A minibinder and its contacts with an LD-carboxypeptidase domain protein

Our starting design is a helical minibinder of 91 residues. It lays its first and fourth helices against the target, an LD-carboxypeptidase C-terminal domain-containing protein from Bacillota.

The target sequence, which may be a single domain of that protein: MQRNTYKHEGYEVLQGNGIVKGHLIGGCIEVLEMLKGTEAWPEKEQWKNSILFFETSEDTPDPIYLEYWLRNYGSQGILNLINGIIIGKPYDNKYYEEYKKVILKIVRDELGFKDLPIMYNMNFGHTAPMITIPYGCVAEIDCDKAMFRILESGVI

The starting binder: SKKLREGMMLLTLAEELLYYANRKFREGEFSRDDFVKYAYRRARKYFPNLKGVDEEKIRKIAEKYGAKTKPEAQAAITAIIDAVAAALGAQ

The predicted pose of the binder on its target:
């Protein structure tokens, strides 16, 4: 009988170990790209010690564009500042494996961030009922248990 | 903080405008006038005390970029968000 290791709500740890925390910054990655250089773009201080969250839009962008966009985060120095990445499940699971390969190819192999926690297949995003991501709240990634939770702001 | 929360609300506003426009283009129902009205209502929802960005300013931004095709609407969204962010920073 096959043992199914992704029974933990289906979250997939692509890399990293242990537990990390950070305040959430993110959204639709296409929107984030549109806003670079605008007054709305977060300053470097806001990226420091954050968890980047993103999903691709329901337009299911070709994986090559995710390569370009992830390189931009590397070039901006953002990947040096964050504590982890969580990535929402792609619309209709289209390009699921291709996006996973791109994420590891760019973040781990090309840019060298091999220890940065990355969790994929998260249940937020673009077209279905989803977890409401409370913007700016502190969250926790547990790589060892494949778990993610929102911590309350102002925890004593 | 207030600044971080406002920044995330701006990103959320941008996302809503993009999804609205993309859906309307996919359905063959996109109208610049409807988009302007929607963008203004959503901006007021997130930022009820916003000054310096009214429906007419949003309309002028959309007209400047044409906002009749998908790429034009995306450019208009970027400019609208930039204007809202600038107005928030001035308050």
């Amino acid at each position: 009988m096959q043992r199914n290791t992704y029974k933990h709500e289906g979250y997939e740890v692509l890399q990293g170990n242990g537990i990390v925390k950070g305040h959430l910054i993110g959204g639709c990655i296409e929107v984030l790209e549109m806003l670079k250089g605008t007054e709305a773009w977060p300053e470097k201080e806001q990226w420091k010690n954050s968890i980047l969250f993103f999903e691709t839009s329901e337009d299911t962008p070709d994986p090559i564009y995710l390569e370009y966009w992830l390189r931009n985060y590397g070039s901006q120095g953002i990947l040096n500042l964050i504590n982890g990445i969580i990535i929402g499940k792609p619309y209709d699971n289209k390009y699921y494996e291709e996006y996973k390969k791109v994420i590891l190819k760019i973040v781990r192999d090309e840019l060298g961030f091999k220890d940065l926690p990355i969790m994929y297949n998260m249940n937020f995003g673009h077209t279905a009922p989803m977890i409401t991501i409370p913007y700016g709240c502190v969250a926790e990634i547990d790589c060892d248990k494949a778990m993610f939770r929102i911590l309350e702001s102002g925890v004593i | 903080s207030k600044k971080l929360r406002e920044g995330m609300m701006l990103l959320t506003l941008a996302e809503e405008l993009l999804y609205y426009a993309n859906r309307k283009f996919r359905e063959g129902e996109f109208s610049r006038d409807d988009f302007v009205k929607y963008a203004y209502r959503r901006a007021r929802k997130y930022f009820p005390n916003l000054k310096g960005v009214d429906e007419e300013k949003i309309r002028k931004i959309a007209e400047k970029y044409g906002a009749k095709t998908k790429p034009e609407a995306q450019a208009a969204i970027t400019a609208i968000i930039d204007a809202v962010a600038a107005a928030l920073g001035a308050q």

Every structure and binding effect we discuss comes from computation, and none has been measured.

On the binder's first helix, Leu4, Met8, Leu11 and Thr12 meet a largely hydrophobic target surface that includes Ile25, Leu32, Phe53 and Tyr135. Farther along, binder Tyr19 hydrogen bonds to target Glu55. The fourth helix rests Ile77 and Ile81 against target Met34 and Leu35. Binder Lys3, Arg26 and Lys70 form salt bridges with target Glu43, Glu58 and Asp59, respectively. Each step changes the running best and is judged against it, beginning with this design.

1. Binder Ala14, on the first helix, only grazes target Val31 and Leu35. Is Ala14→Tyr harmful or helpful to the complex? Harmful, by the prediction. The variant has no reliable modelled placement, so we cannot say what the tyrosine touches. The space beside the alanine may be too small for a ring. We keep Ala14.

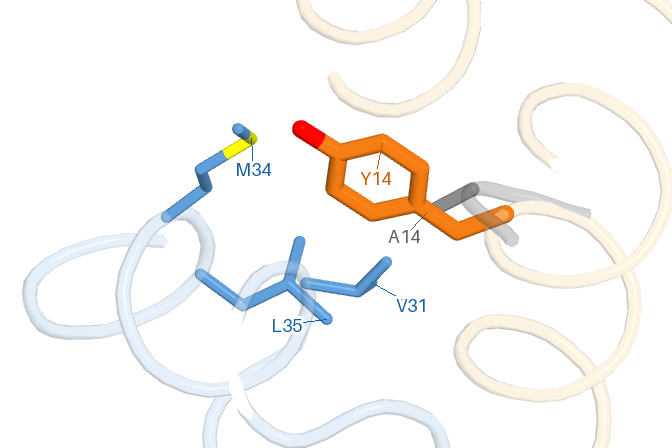
Ala14→Tyr beside target Val31, Met34 and Leu35, with the old side chain in gray, the new one in orange and target residues in blue. The close-ups each come from a single predicted structure, whose polar contacts are dashed; the text goes by what most predictions agree on, which may be fewer bonds.

2. Take the same alanine, with its light touch on target Val31 and Leu35. Would Ala14→Phe hurt how this binder sticks? Yes, it's predicted to hurt. Again the binding geometry is uncertain. Phenylalanine lacks tyrosine's hydroxyl, so their shared bulk is the likelier trouble. The starting design remains the running best.

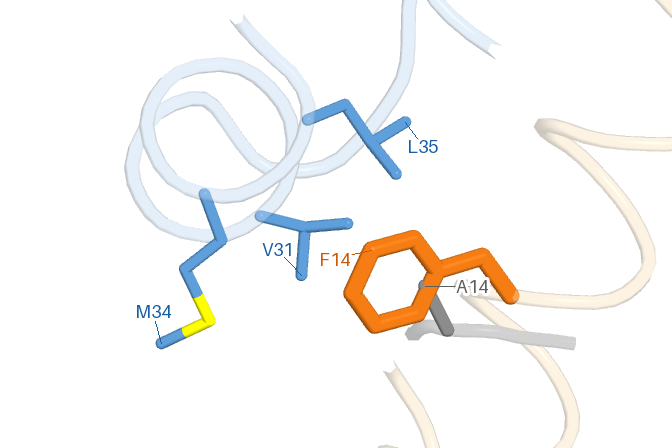
Ala14→Phe with target Val31, Met34 and Leu35.

3. On the fourth helix, binder Asp82 lies against target Thr38 and hydrogen bonds to the backbone of target Glu39. Would Asp82→Glu make the binder better? Probably not; it looks about the same. Glutamate makes the same contacts, which suggests that a carboxylate can reach this loop from either length of side chain. Asp82 stays.

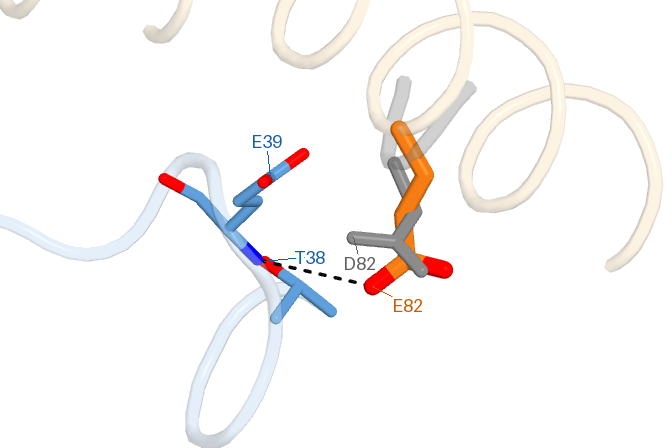
Asp82→Glu with target Thr38 and Glu39.

4. Back on the first helix, binder Leu18 rests on target Val31. So, Leu18→Tyr: good idea or bad idea for binding? Good idea; predicted binding improves greatly. The tyrosine keeps the Val31 contact and also reaches target Met34. Its broad ring probably covers more of the hydrophobic face of this target helix than leucine can. This variant becomes the running best.

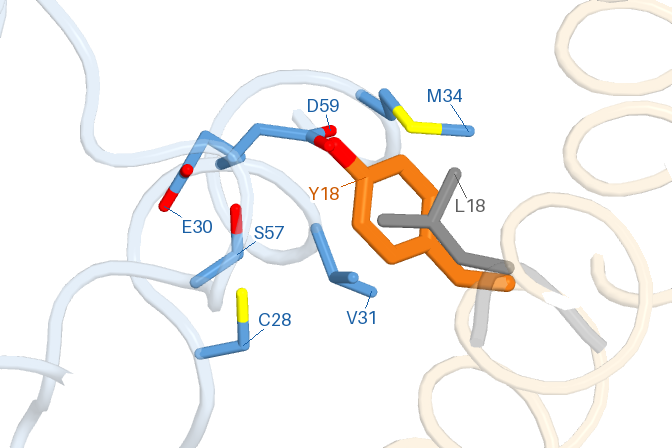
Leu18→Tyr among target Cys28, Glu30, Val31, Met34, Ser57 and Asp59.

5. Near the start of the first helix, binder Arg5 leans on target Tyr135. Is Arg5→Phe harmful or helpful to the complex? It is computed to be harmful. Phenylalanine still meets Tyr135, and binder Glu16 picks up target Pro129, but binder Leu4 loses target Ile25 and Gly136. Those changes suggest that the helix shifts into a less favorable seat. We keep Arg5.

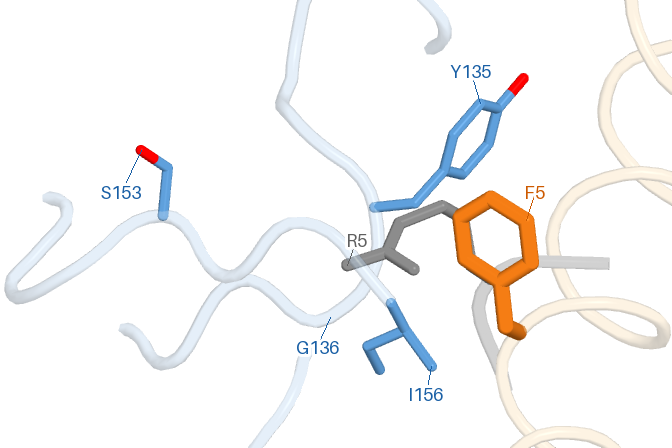
Arg5→Phe with target Tyr135, Gly136, Ser153 and Ile156.

6. At the other end of that helix, binder Arg26 forms a salt bridge with target Glu58. Would Arg26→Tyr hurt the binder's hold? Yes, the hold is expected to weaken. Tyrosine finds no lasting partner on the target. Elsewhere, binder Leu4 loses target Gly136, and binder Asp82 no longer nestles against target Glu39. The likeliest cost is the lost charge pair, which a neutral ring cannot supply to this acidic loop. Arg26 stays.

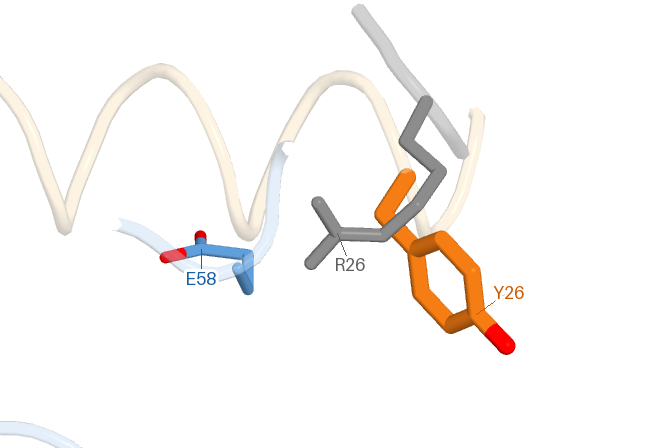
Arg26→Tyr with target Glu58.

7. Binder Met8, on the first helix, fits against target Ile25, Phe53 and Tyr135. Would Met8→Phe make the binder better? Probably not; it looks worse. The ring touches Ile25 and Tyr135 but misses Phe53, while binder Leu4 leaves target His23, Ile25 and Gly136 for target Gln46. A flexible methionine can presumably follow contours that a rigid ring cannot, although both are hydrophobic. We set this swap aside.

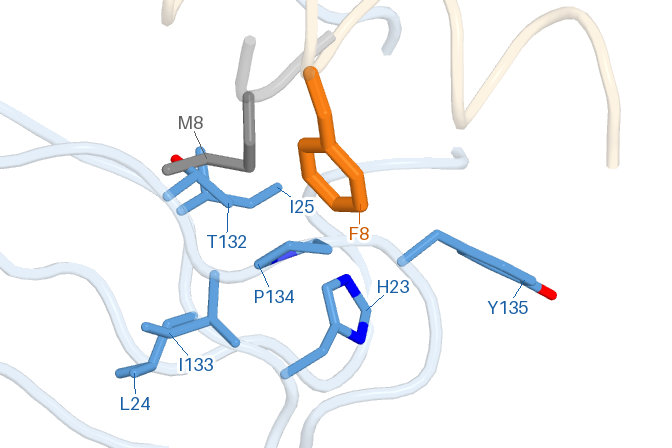
Met8→Phe with target His23, Leu24, Ile25 and the stretch from Thr132 to Tyr135.

8. Return to binder Ala14, just brushing target Val31 and Leu35. Ala14→His: good idea or bad idea? Bad idea; predicted binding drops sharply. No dependable arrangement emerges, so contacts cannot explain the result. Crowding would fit all the rings tried here, and histidine may pay a further price for bringing polar nitrogens to a hydrophobic surface. The alanine stays.

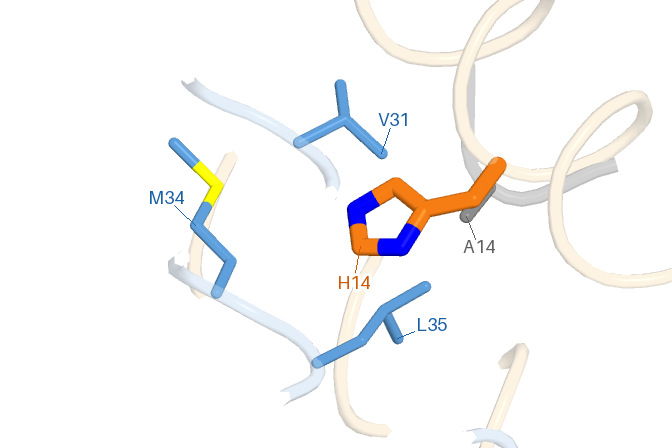
Ala14→His with target Val31, Met34 and Leu35.

9. Late in the fourth helix, binder Ala86 makes only glancing contact with target Glu39. Is Ala86→Arg harmful or helpful to the complex? Helpful, the prediction says. Arginine lies along Glu39, though binder Leu4 gives up target Ile25. The longer reach and a positive charge near an acidic loop plausibly account for the gain. Arg86 joins Tyr18 in the running best.

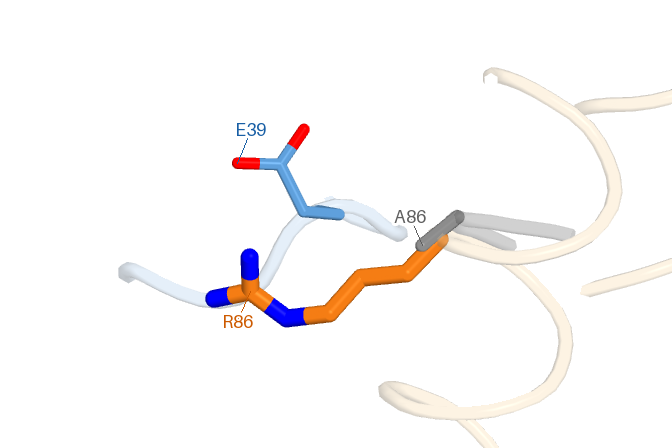
Ala86→Arg with target Glu39.

10. Consider binder Met8 again, seated against target Ile25, Phe53 and Tyr135. Would Met8→Glu hurt how the binder sticks? Yes, it's predicted to hurt a great deal. Glutamate retains only Tyr135, and neighboring binder Met9 loses its own contact with that ring. Glutamate is nearly as long as methionine, but its charge is costly to pull out of water, and this hydrophobic patch probably offers little in return. We keep Met8.

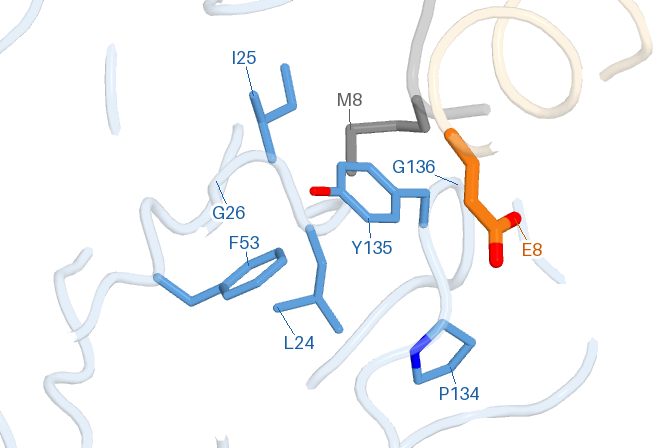
Met8→Glu with target residues including Leu24, Ile25, Phe53 and Tyr135.

11. Midway along the first helix, binder Glu15 touches target Gly27 and Cys28, close to the negative charge of target Glu55. Would Glu15→Asp make the binder better? Probably, yes. Aspartate keeps those contacts and adds a hydrogen bond to the backbone of Cys28, a residue that binder Tyr18 now touches too. Glu55 is still nearby, so the predicted gain seems to owe more to a well-placed shorter side chain than to relief from repulsion. We carry Asp15 forward.

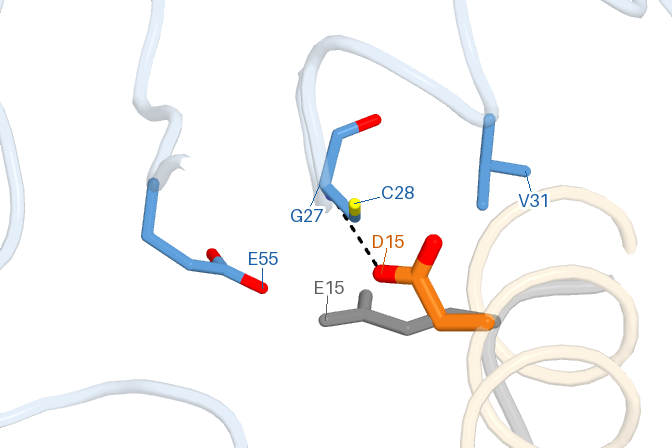
Glu15→Asp with target Gly27, Cys28, Val31 and Glu55.

12. Binder Met9, also on the first helix, sits against target Tyr135. Is Met9→Ile harmful or helpful to the complex? Neither; it is predicted to be roughly neutral. Isoleucine meets target Ile156 instead, and binder Arg5 also comes away from Tyr135. The new hydrophobic contact may about repay what is lost. The running best keeps Met9.

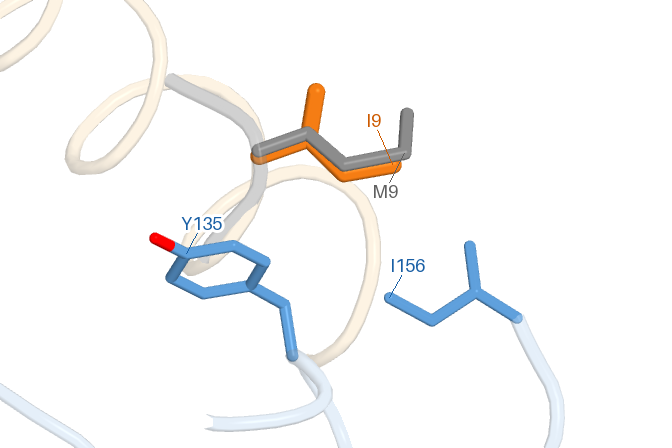
Met9→Ile with target Tyr135 and Ile156.

13. Early in the first helix, binder Leu4 now contacts target His23 and Gly136. Would Leu4→Tyr hurt the binder's grip? No, we expect no real effect. Tyrosine keeps those neighbors and adds a hydrogen bond to the backbone of target Leu24. A new hydrogen bond often just replaces one made with water, which may be why this one earns so little. Leu4 stays.

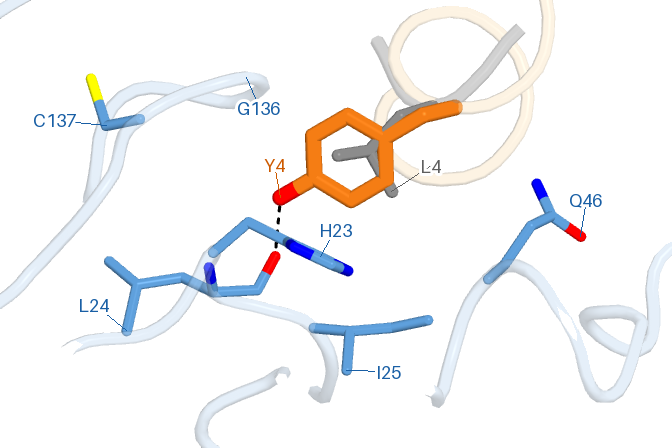
Leu4→Tyr among target His23, Leu24, Ile25, Gln46, Gly136 and Cys137.

14. Binder Met8 still spans target Ile25, Phe53 and Tyr135. How about Met8→Val: good idea or bad idea? Bad idea; computed binding falls. Valine merely skims target Leu24. Target Tyr135 also loses its contact with binder Thr12 and its hydrogen bond with binder Tyr46, on the second helix. Valine is probably too short, and the swaps here together suggest a need for length, flexibility and nonpolar character. We retain the methionine.

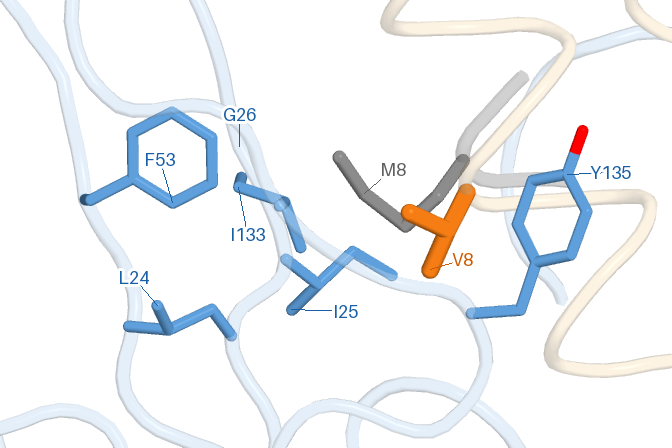
Met8→Val with target Leu24, Ile25, Gly26, Phe53, Ile133 and Tyr135.

15. On the first helix, binder Gly7 has no consistent target partner, while binder Leu10 rests on target Ala40. Would Gly7→Thr together with Leu10→Val make the binder better? Probably, yes. Threonine fits against target Pro42 and Gln46 and hydrogen bonds to the latter, while valine hardly reaches Ala40. The new contacts may outweigh the faded one, or the smaller valine may let the helix settle. Neither swap is tried alone, so the credit goes to the pair, and both enter the running best.

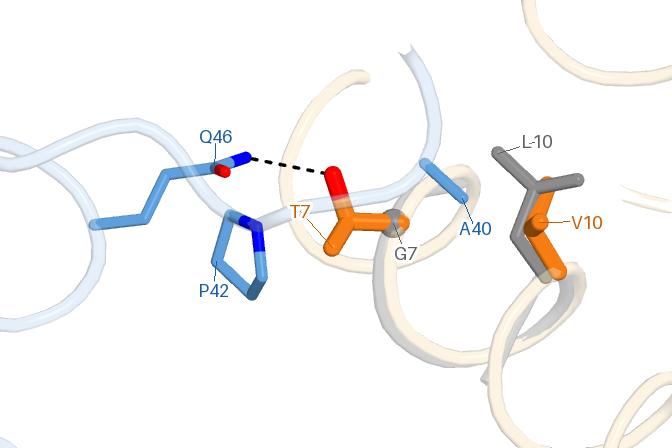
Gly7→Thr and Leu10→Val with target Ala40, Pro42 and Gln46.

16. Binder Tyr19, on the first helix, touches target Cys28, Ser57 and His126 and hydrogen bonds to target Glu55. On the fourth, binder Arg86 lies along target Glu39 and by now forms a salt bridge with it. Is Tyr19→Glu together with Arg86→Pro harmful or helpful to the complex? Harmful, as modelled. Glutamate loses the ring's contacts and brings a negative charge near target Glu58. Proline still touches Glu39, but it forms no salt bridge and may strain its helix. Either swap could be responsible, and we keep neither.

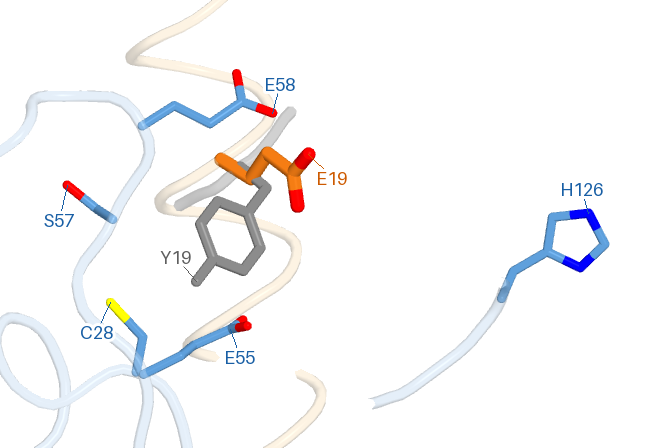
Tyr19→Glu with target Cys28, Glu55, Ser57, Glu58 and His126.

The best design overall is the one from step 15, carrying Gly7→Thr, Leu10→Val, Glu15→Asp, Leu18→Tyr and Ala86→Arg. It is predicted to bind far better than the start, and its interface is modelled with confidence.

Its sequence: SKKLRETMMVLTLADELYYYANRKFREGEFSRDDFVKYAYRRARKYFPNLKGVDEEKIRKIAEKYGAKTKPEAQAAITAIIDAVARALGAQ

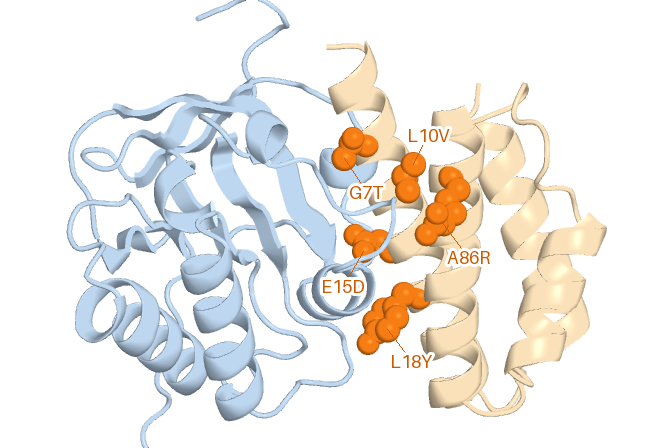
The whole final complex, with the target in pale blue, the binder in pale orange and the side chains that differ from the start as orange spheres.

What, then, does this target want from a binder? The predictions favor a first helix whose side chains closely match the target's shape. That means a long, flexible, nonpolar methionine at position 8 for target Ile25, Phe53 and Tyr135, a small alanine at 14, and a tyrosine at 18 to cover target Val31 and Met34. They prefer aspartate to glutamate at 15, where it hydrogen bonds to the target backbone, and they favor threonine at 7 paired with valine at 10.

Around that core, the favored design complements the target's acidic residues: binder Tyr19 hydrogen bonds to target Glu55, while binder Arg26, Lys70 and Arg86 pair with target Glu58, Asp59 and Glu39. There appears to be some freedom at binder positions 4, 9 and 82, where the swaps tried change little. The predictions advise against rings at 14, a charged, short or aromatic side chain at 8, an aromatic in place of arginine at 5 or 26, and glutamate at 19 combined with proline at 86.